Substitutions in a minibinder against a cupin domain-containing protein

The target is a cupin domain-containing protein from Pseudomonadota.

Target sequence: MRAEVLLKTSASWDGKAYAAYPKGKPELTLLKITIPPHTNLPWHTHPMPNAAYVLSGSLTVEKKADGLQKPLRTGDTLPEMVGETHRGFTGDEAVELLVFYAGSPGMALSHPAD

Starting binder sequence: QLVEDLSDEQRTALADQYARLYLRLKRAIKRGDSPGRVARNARDLQAVIDRYGLTNETIAAMPAV

Modelled complex:
Amino acid sequence: MRAEVLLKTSASWDGKAYAAYPKGKPELTLLKITIPPHTNLPWHTHPMPNAAYVLSGSLTVEKKADGLQKPLRTGDTLPEMVGETHRGFTGDEAVELLVFYAGSPGMALSHPAD
Amino acid sequence: QLVEDLSDEQRTALADQYARLYLRLKRAIKRGDSPGRVARNARDLQAVIDRYGLTNETIAAMPAV
Repeated sequence: MRAEVLLKTSASWDGKAYAAYPKGKPELTLLKITIPPHTNLPWHTHPMPNAAYVLSGSLTVEKKADGLQKPLRTGDTLPEMVGETHRGFTGDEAVELLVFYAGSPGMALSHPAD
Repeated sequence: QLVEDLSDEQRTALADQYARLYLRLKRAIKRGDSPGRVARNARDLQAVIDRYGLTNETIAAMPAV
């Protein structure tokens, strides 16, 4: 058996340190998300630490405050921002990704923002 | 038609529609709009929730990355 570290960080991809896990009982969510080509997803925030892994394709994540972008391809990981408005978008390729959320019962995984 | 029956393109459009209605309601409350206007915005959002059978879990599963 071998173990490979795919992601180990205390900061989101924009360099901001994560503050804390949510208080209360944990509720873990793992989503498999498919996004078509030429798609701009809505602006939003997350209220908890979350991380993505790109199974296939390409995705760019954009921070609204300063326009900073993080391109992702197959095999990349993303420690996502908490509390900062961002969105993902695709170009010519669809993307398939897993996203893990370290939440608590009753928390939404995201909130629309502008 | 339930959210799990939608195509990827339809789910993307639904995520956009949900986000627009959610923000419209939130802004109306923050501005102190009349109770009637707030109630109309809330009904519009609820109609989308009801039409597609959205739950907290399925809202969370809409594309938001």

Every structure and binding effect described here is computed rather than measured.

The first candidate puts asparagine in place of Arg27, aspartate in place of Ala64 and glutamine in place of Val65. From what the model says, this likely diminishes binding. Neither it nor the starting binder is placed reliably on the target, so contacts cannot explain the difference. The starting binder remains the baseline, the best design so far.

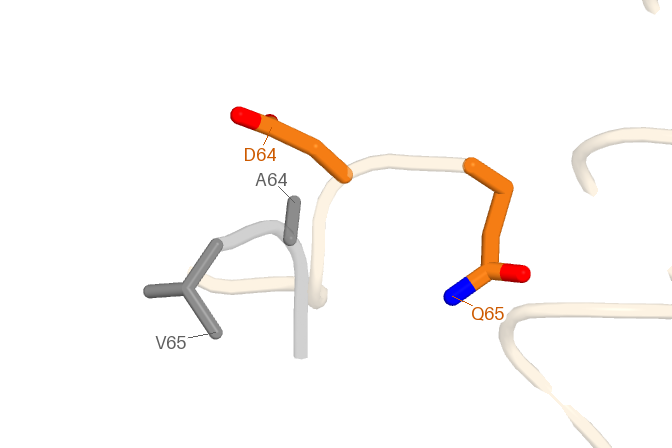
Gln65 and Asp64, with no target residue near enough to draw; in close-ups, old side chains are gray, new ones orange and target residues blue. These views use one predicted model apiece and draw its polar contacts as dashes; a bond that most other predictions lack is treated as absent in the text.

If the binder takes methionine in place of Tyr22 and threonine in place of Val65, its complex is predicted to form less readily. The first helix loses an aromatic ring and the tail gains a hydroxyl, but the pose stays uncertain.

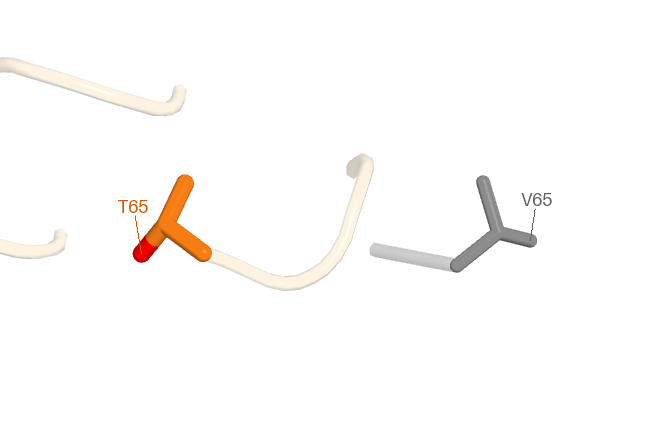
Threonine in place of Val65, with no target residue nearby.

Here glycine in place of Ala15, arginine in place of Tyr18 and methionine in place of Val65 are examined. Predicted binding is diminished. Glycine may loosen the first helix, though there is no dependable complex to check.

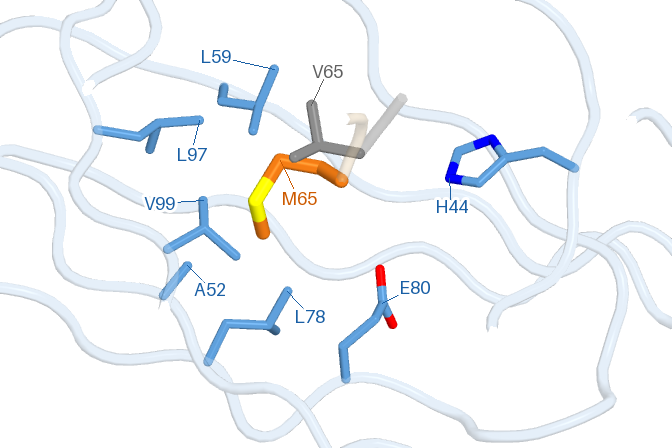
Methionine in place of Val65, among target residues including His44, Leu59 and Leu78.

With leucine in place of Ala15, phenylalanine in place of Tyr18 and alanine in place of Tyr22, the binder is expected to underperform the baseline. Both tyrosine hydroxyls disappear from the first helix, and the binding position remains unresolved.

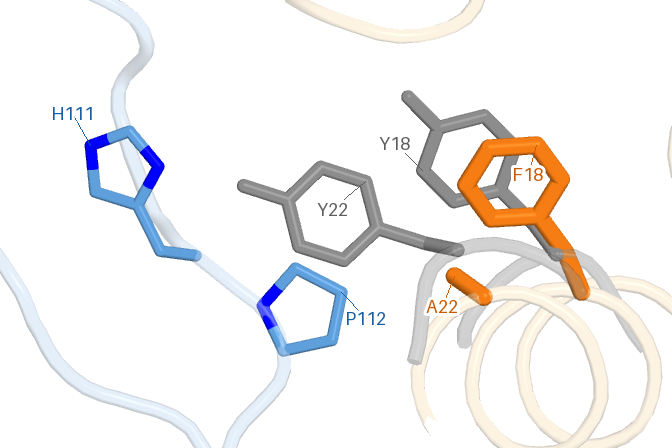
Ala22 and Phe18, with the target's His111 and Pro112.

The model says glutamine in place of Tyr22 and glycine in place of Ala64 weaken the interface. Both remove nonpolar surface, but without a trustworthy pose the cause is unknown.

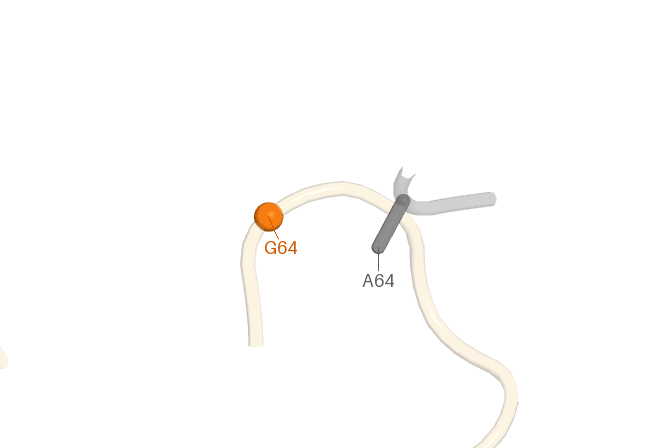
Glycine in place of Ala64, with no target residue nearby.

Glutamate in place of Ala15, glycine in place of Ala19 and glutamate in place of Arg27 likely diminish binding, according to the model. The first helix becomes more acidic, and its placement is still unsettled.

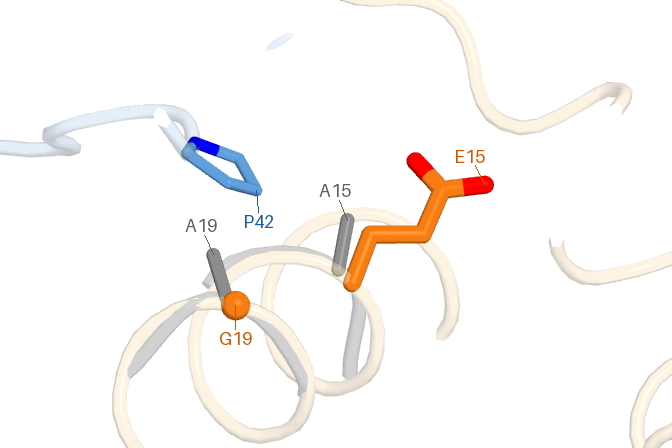
Gly19 and Glu15, with the target's Pro42.

If the binder takes arginine in place of Thr12, leucine in place of Asn41 and arginine in place of Ala47, the modelled complex forms less readily. Adding positive charge to the first two helices brings no clear pose. None of the substitutions so far is kept.

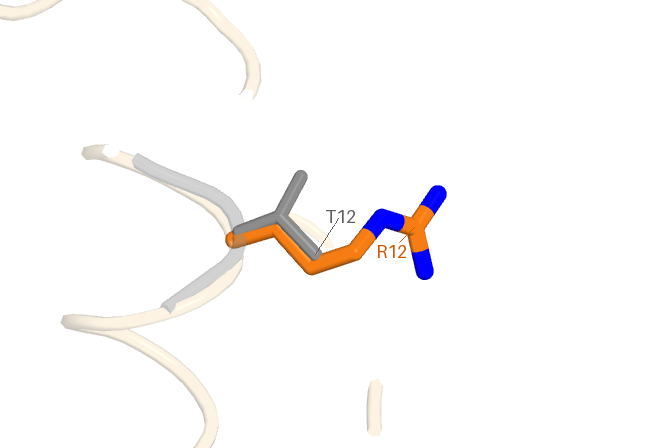
Arginine in place of Thr12, with no target residue nearby.

Next come histidine in place of Thr12, aspartate in place of Asn56 and phenylalanine in place of Pro63. Predicted binding is greatly enhanced, and a credible pose emerges. His12, in the first helix, hydrogen-bonds to the backbone of the target's Asn40. In the third helix, Phe63 rests against the target's Pro42, His44 and Pro112, while Asp56 only grazes target residues Met107 to Leu109. An aromatic face suits proline and histidine rings, so Phe63 is a plausible anchor, although its share of the gain is not isolated. This candidate becomes the baseline.

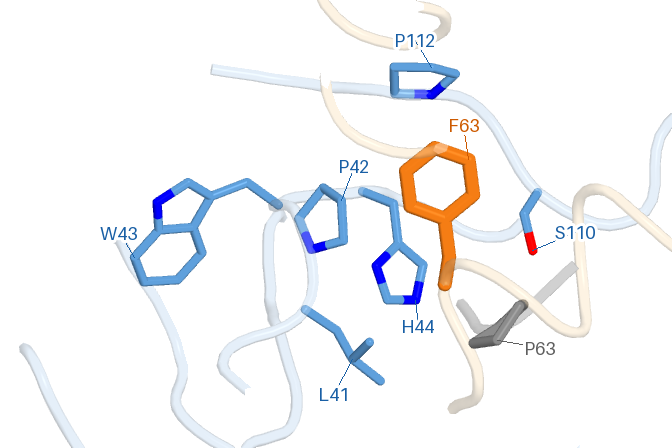
Phenylalanine in place of Pro63, with target residues including Pro42, His44 and Pro112.

With aspartate in place of Tyr22, aspartate in place of Glu57 and tyrosine in place of Met62, the binder is predicted to fall far below the baseline. Tyr22 both hydrogen-bonds to the target's His111 and lies against it and Pro112, whereas the shorter Asp22 retains only the proline contact. Asp57 also loses glutamate's contact with the target's Leu31. Tyr62, like methionine, merely brushes the target. Lost reach at positions 22 and 57 probably matters, and the baseline stands.

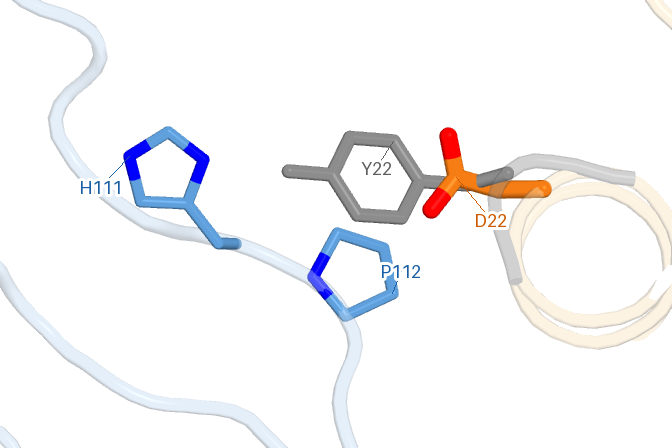
Aspartate in place of Tyr22, with the target's His111 and Pro112.

The model says leucine in place of Tyr18 and threonine in place of Ala60 greatly weaken the interface. Leu18 does not maintain the tyrosine's packing on the target's Pro112. Thr60 gives up alanine's contact with the target's Leu109 and only skims Leu31. The binder's Ala19 also leaves Pro112, and Tyr22 loses its hydrogen bond. Despite gains elsewhere, the first helix seems to lose its hold on this loop, and neither substitution is kept.

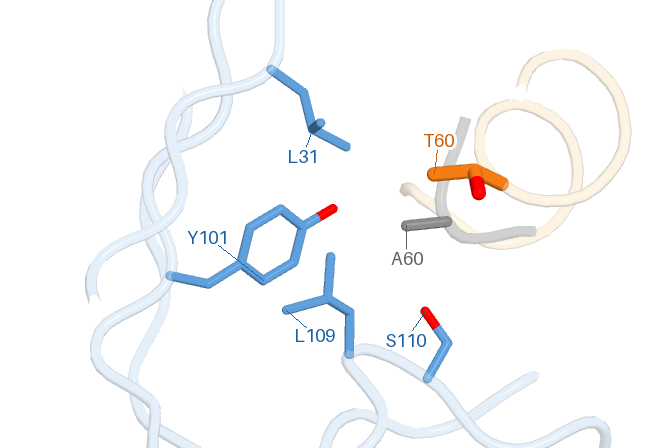
Threonine in place of Ala60, with the target's Leu31, Tyr101, Leu109 and Ser110.

From what the model says, tyrosine in place of Asn41 and phenylalanine in place of Met62 likely enhance binding. Binder position 41, in the second helix, has no lasting target contact either way, and Phe62 grazes the target's Leu41 and Pro42 as methionine does. The effect may be indirect: the binder's Ala19 now meets Pro42, and the backbone of Val65 hydrogen-bonds to the target's His46. Both substitutions enter the baseline.

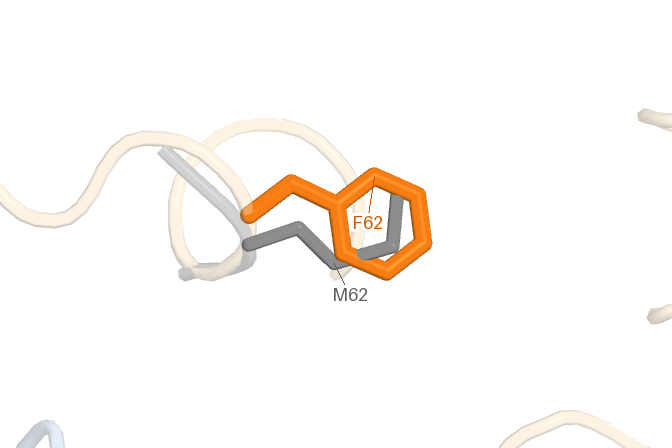
Phenylalanine in place of Met62, with no target residue near enough to draw.

If the binder takes tyrosine in place of His12, glycine in place of Phe63 and leucine in place of Ala64, the complex is expected to form far less readily. Tyr12 touches the target's Pro36 and Thr39 but lacks the hydrogen bond to Asn40. Gly63 bonds through its backbone to the target's His44, yet has no ring to fill the space between Pro42, His44, Ser110 and Pro112. Leu64 trades alanine's contacts with the target's Ile35 and Tyr101 for Ile33 and His44, and Val65 loses the target's His46 and Leu78. Backbone bonds apparently cannot offset these losses, and the baseline holds.

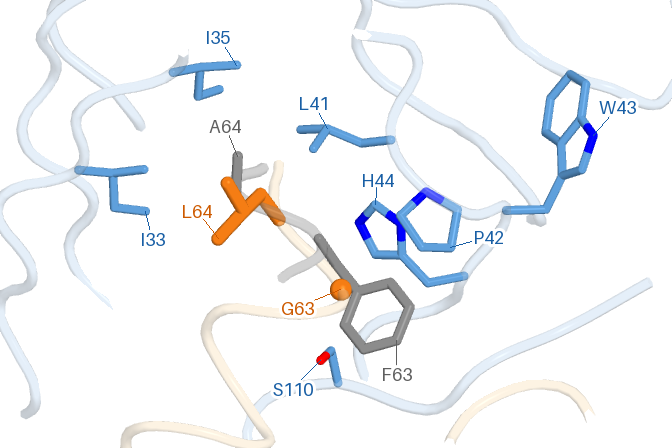
Leu64 and Gly63, with target residues including Ile33, Ile35, Pro42 and His44.

Here tyrosine in place of Asp8 and tyrosine in place of Ala60 are examined. Modelled binding is diminished. The rings pack on the same target residues as before, Pro36 and Leu109 respectively. Phe63 gains backbone hydrogen bonds, but the binder's Ala19 and Glu57 lose the target's Pro112 and Leu31. The extra bulk may nudge the helices out of position, and it is not carried forward.

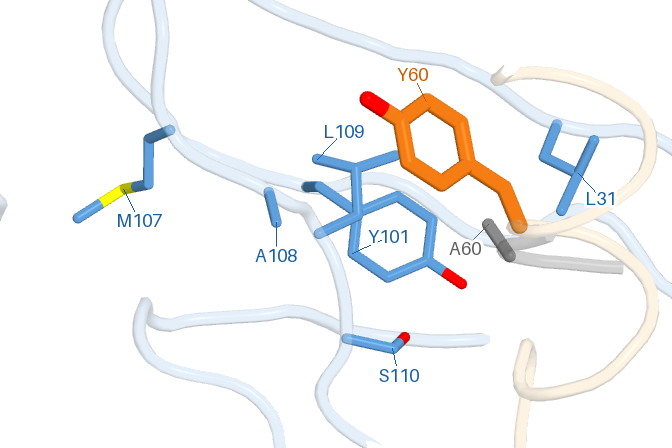
Tyrosine in place of Ala60, with target residues including Leu31, Tyr101 and Leu109.

With glutamate in place of Asp16, glycine in place of Ala39 and serine in place of Thr58, the binder is predicted to outbind the baseline. Glu16 only brushes the target's Pro42, as aspartate does, and binder positions 39 and 58 stay out of steady contact. Glutamate generally suits a helix better than aspartate, but the contacts do not explain the gain. All three join the baseline.

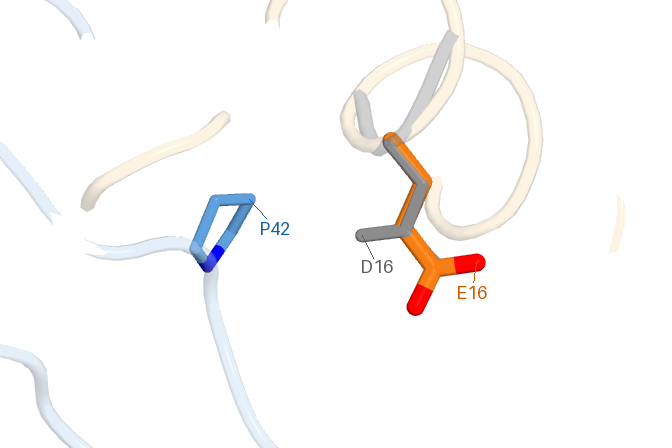
Glutamate in place of Asp16, with the target's Pro42.

The model says isoleucine in place of Arg27, lysine in place of Ala60 and tryptophan in place of Phe63 greatly weaken the interface. The complex no longer has a reliable pose. Arg27 has little contact to lose, just a graze of the target's Asp114, so the likelier causes are a long, charged lysine beside the target's Leu109 or an oversized ring at position 63. The baseline is unchanged.

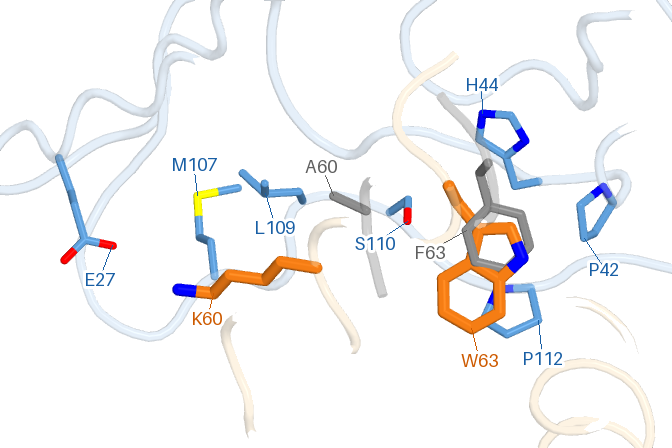
Trp63 and Lys60, with target residues including Pro42, His44, Leu109 and Pro112.

Isoleucine in place of Asp8, threonine in place of Ala60 and asparagine in place of Val65 likely diminish binding greatly, the model says. Ile8 still meets the target's Pro36, and Thr60 and Asp56 broaden their contacts around its Leu109. Asn65 keeps the tail's backbone hydrogen bonds and adds a bond to the target's Glu80, but exchanges valine's packing on Leu59 and Leu78 for Glu80 and Val99. Ala64 loses its bond to the target's Tyr101. Burying an amide in a largely hydrophobic site may cost more than the new contacts return, and the candidate is dropped.

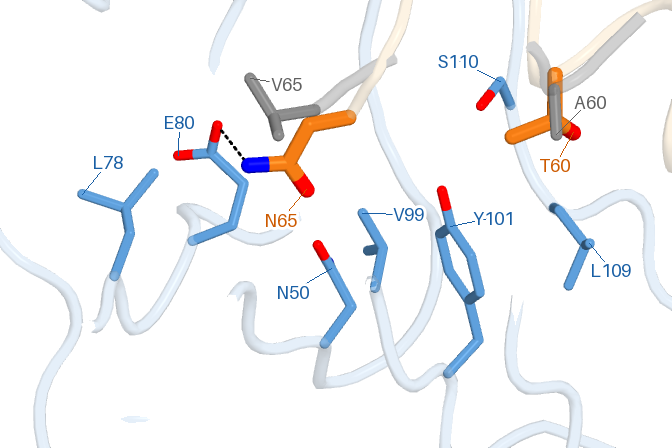
Asn65 and Thr60, with target residues including Leu78, Glu80, Tyr101 and Leu109.

If the binder takes threonine in place of Glu16, leucine in place of Ala60 and tryptophan in place of Phe62, its complex is predicted to form less readily. Thr16 loses the light touch on the target's Pro42, Leu60 adds Leu31 to its Leu109 contact, and Trp62 stays peripheral. New backbone bonds form near the tail, but the binder's His12 leaves the target's Thr39, and Tyr18 and Ala19 leave Pro112. Again, bulk at position 60 may unseat the first helix.

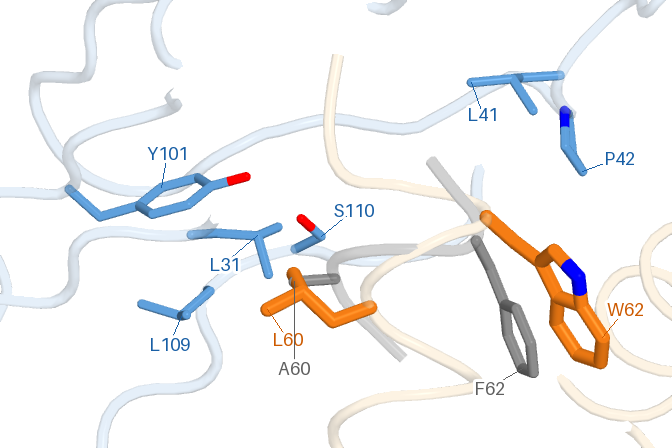
Leu60 and Trp62, with target residues including Leu31, Pro42 and Leu109.

The best design overall is therefore the baseline carrying His12, Glu16, Gly39, Tyr41, Asp56, Ser58, Phe62 and Phe63. It is predicted to bind far better than the starting binder, with a confidently modelled interface.

Final sequence: QLVEDLSDEQRHALAEQYARLYLRLKRAIKRGDSPGRVGRYARDLQAVIDRYGLTDESIAAFFAV

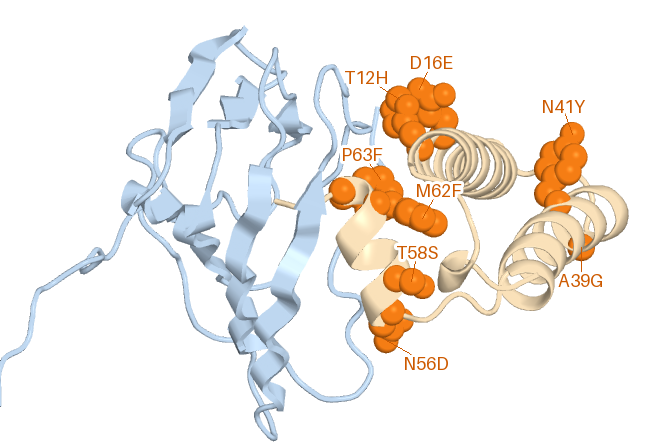
The final complex, with the target pale blue, the binder pale orange and the substituted side chains as orange spheres.

Against this target, the predictions favor a first helix that spans two loops. At one end, the binder's Asp8 meets the target's Pro36, and His12 packs on Thr39 while hydrogen-bonding to the Asn40 backbone. At the other, the binder's Tyr18, Ala19, Tyr22 and Leu23 gather around the target's Pro112, with Tyr22 bonding to His111.

In the third helix and tail, they favor glutamate at position 57 to reach the target's Leu31, a small alanine at 60 against Leu109, and phenylalanine at 63 among Pro42, His44 and Pro112. Ala64 fits against the target's Ile35, and hydrophobic Val65 against Leu59 and Leu78, while their backbones bond to the target's Tyr101, His44, His46 and His86.

The predictions disfavor removing either tyrosine at 18 or 22, enlarging Ala60, replacing Phe63 with glycine or tryptophan, and making position 65 polar. Because substitutions always come in groups, each preference is an inference, and added contacts at one site often accompany losses at another.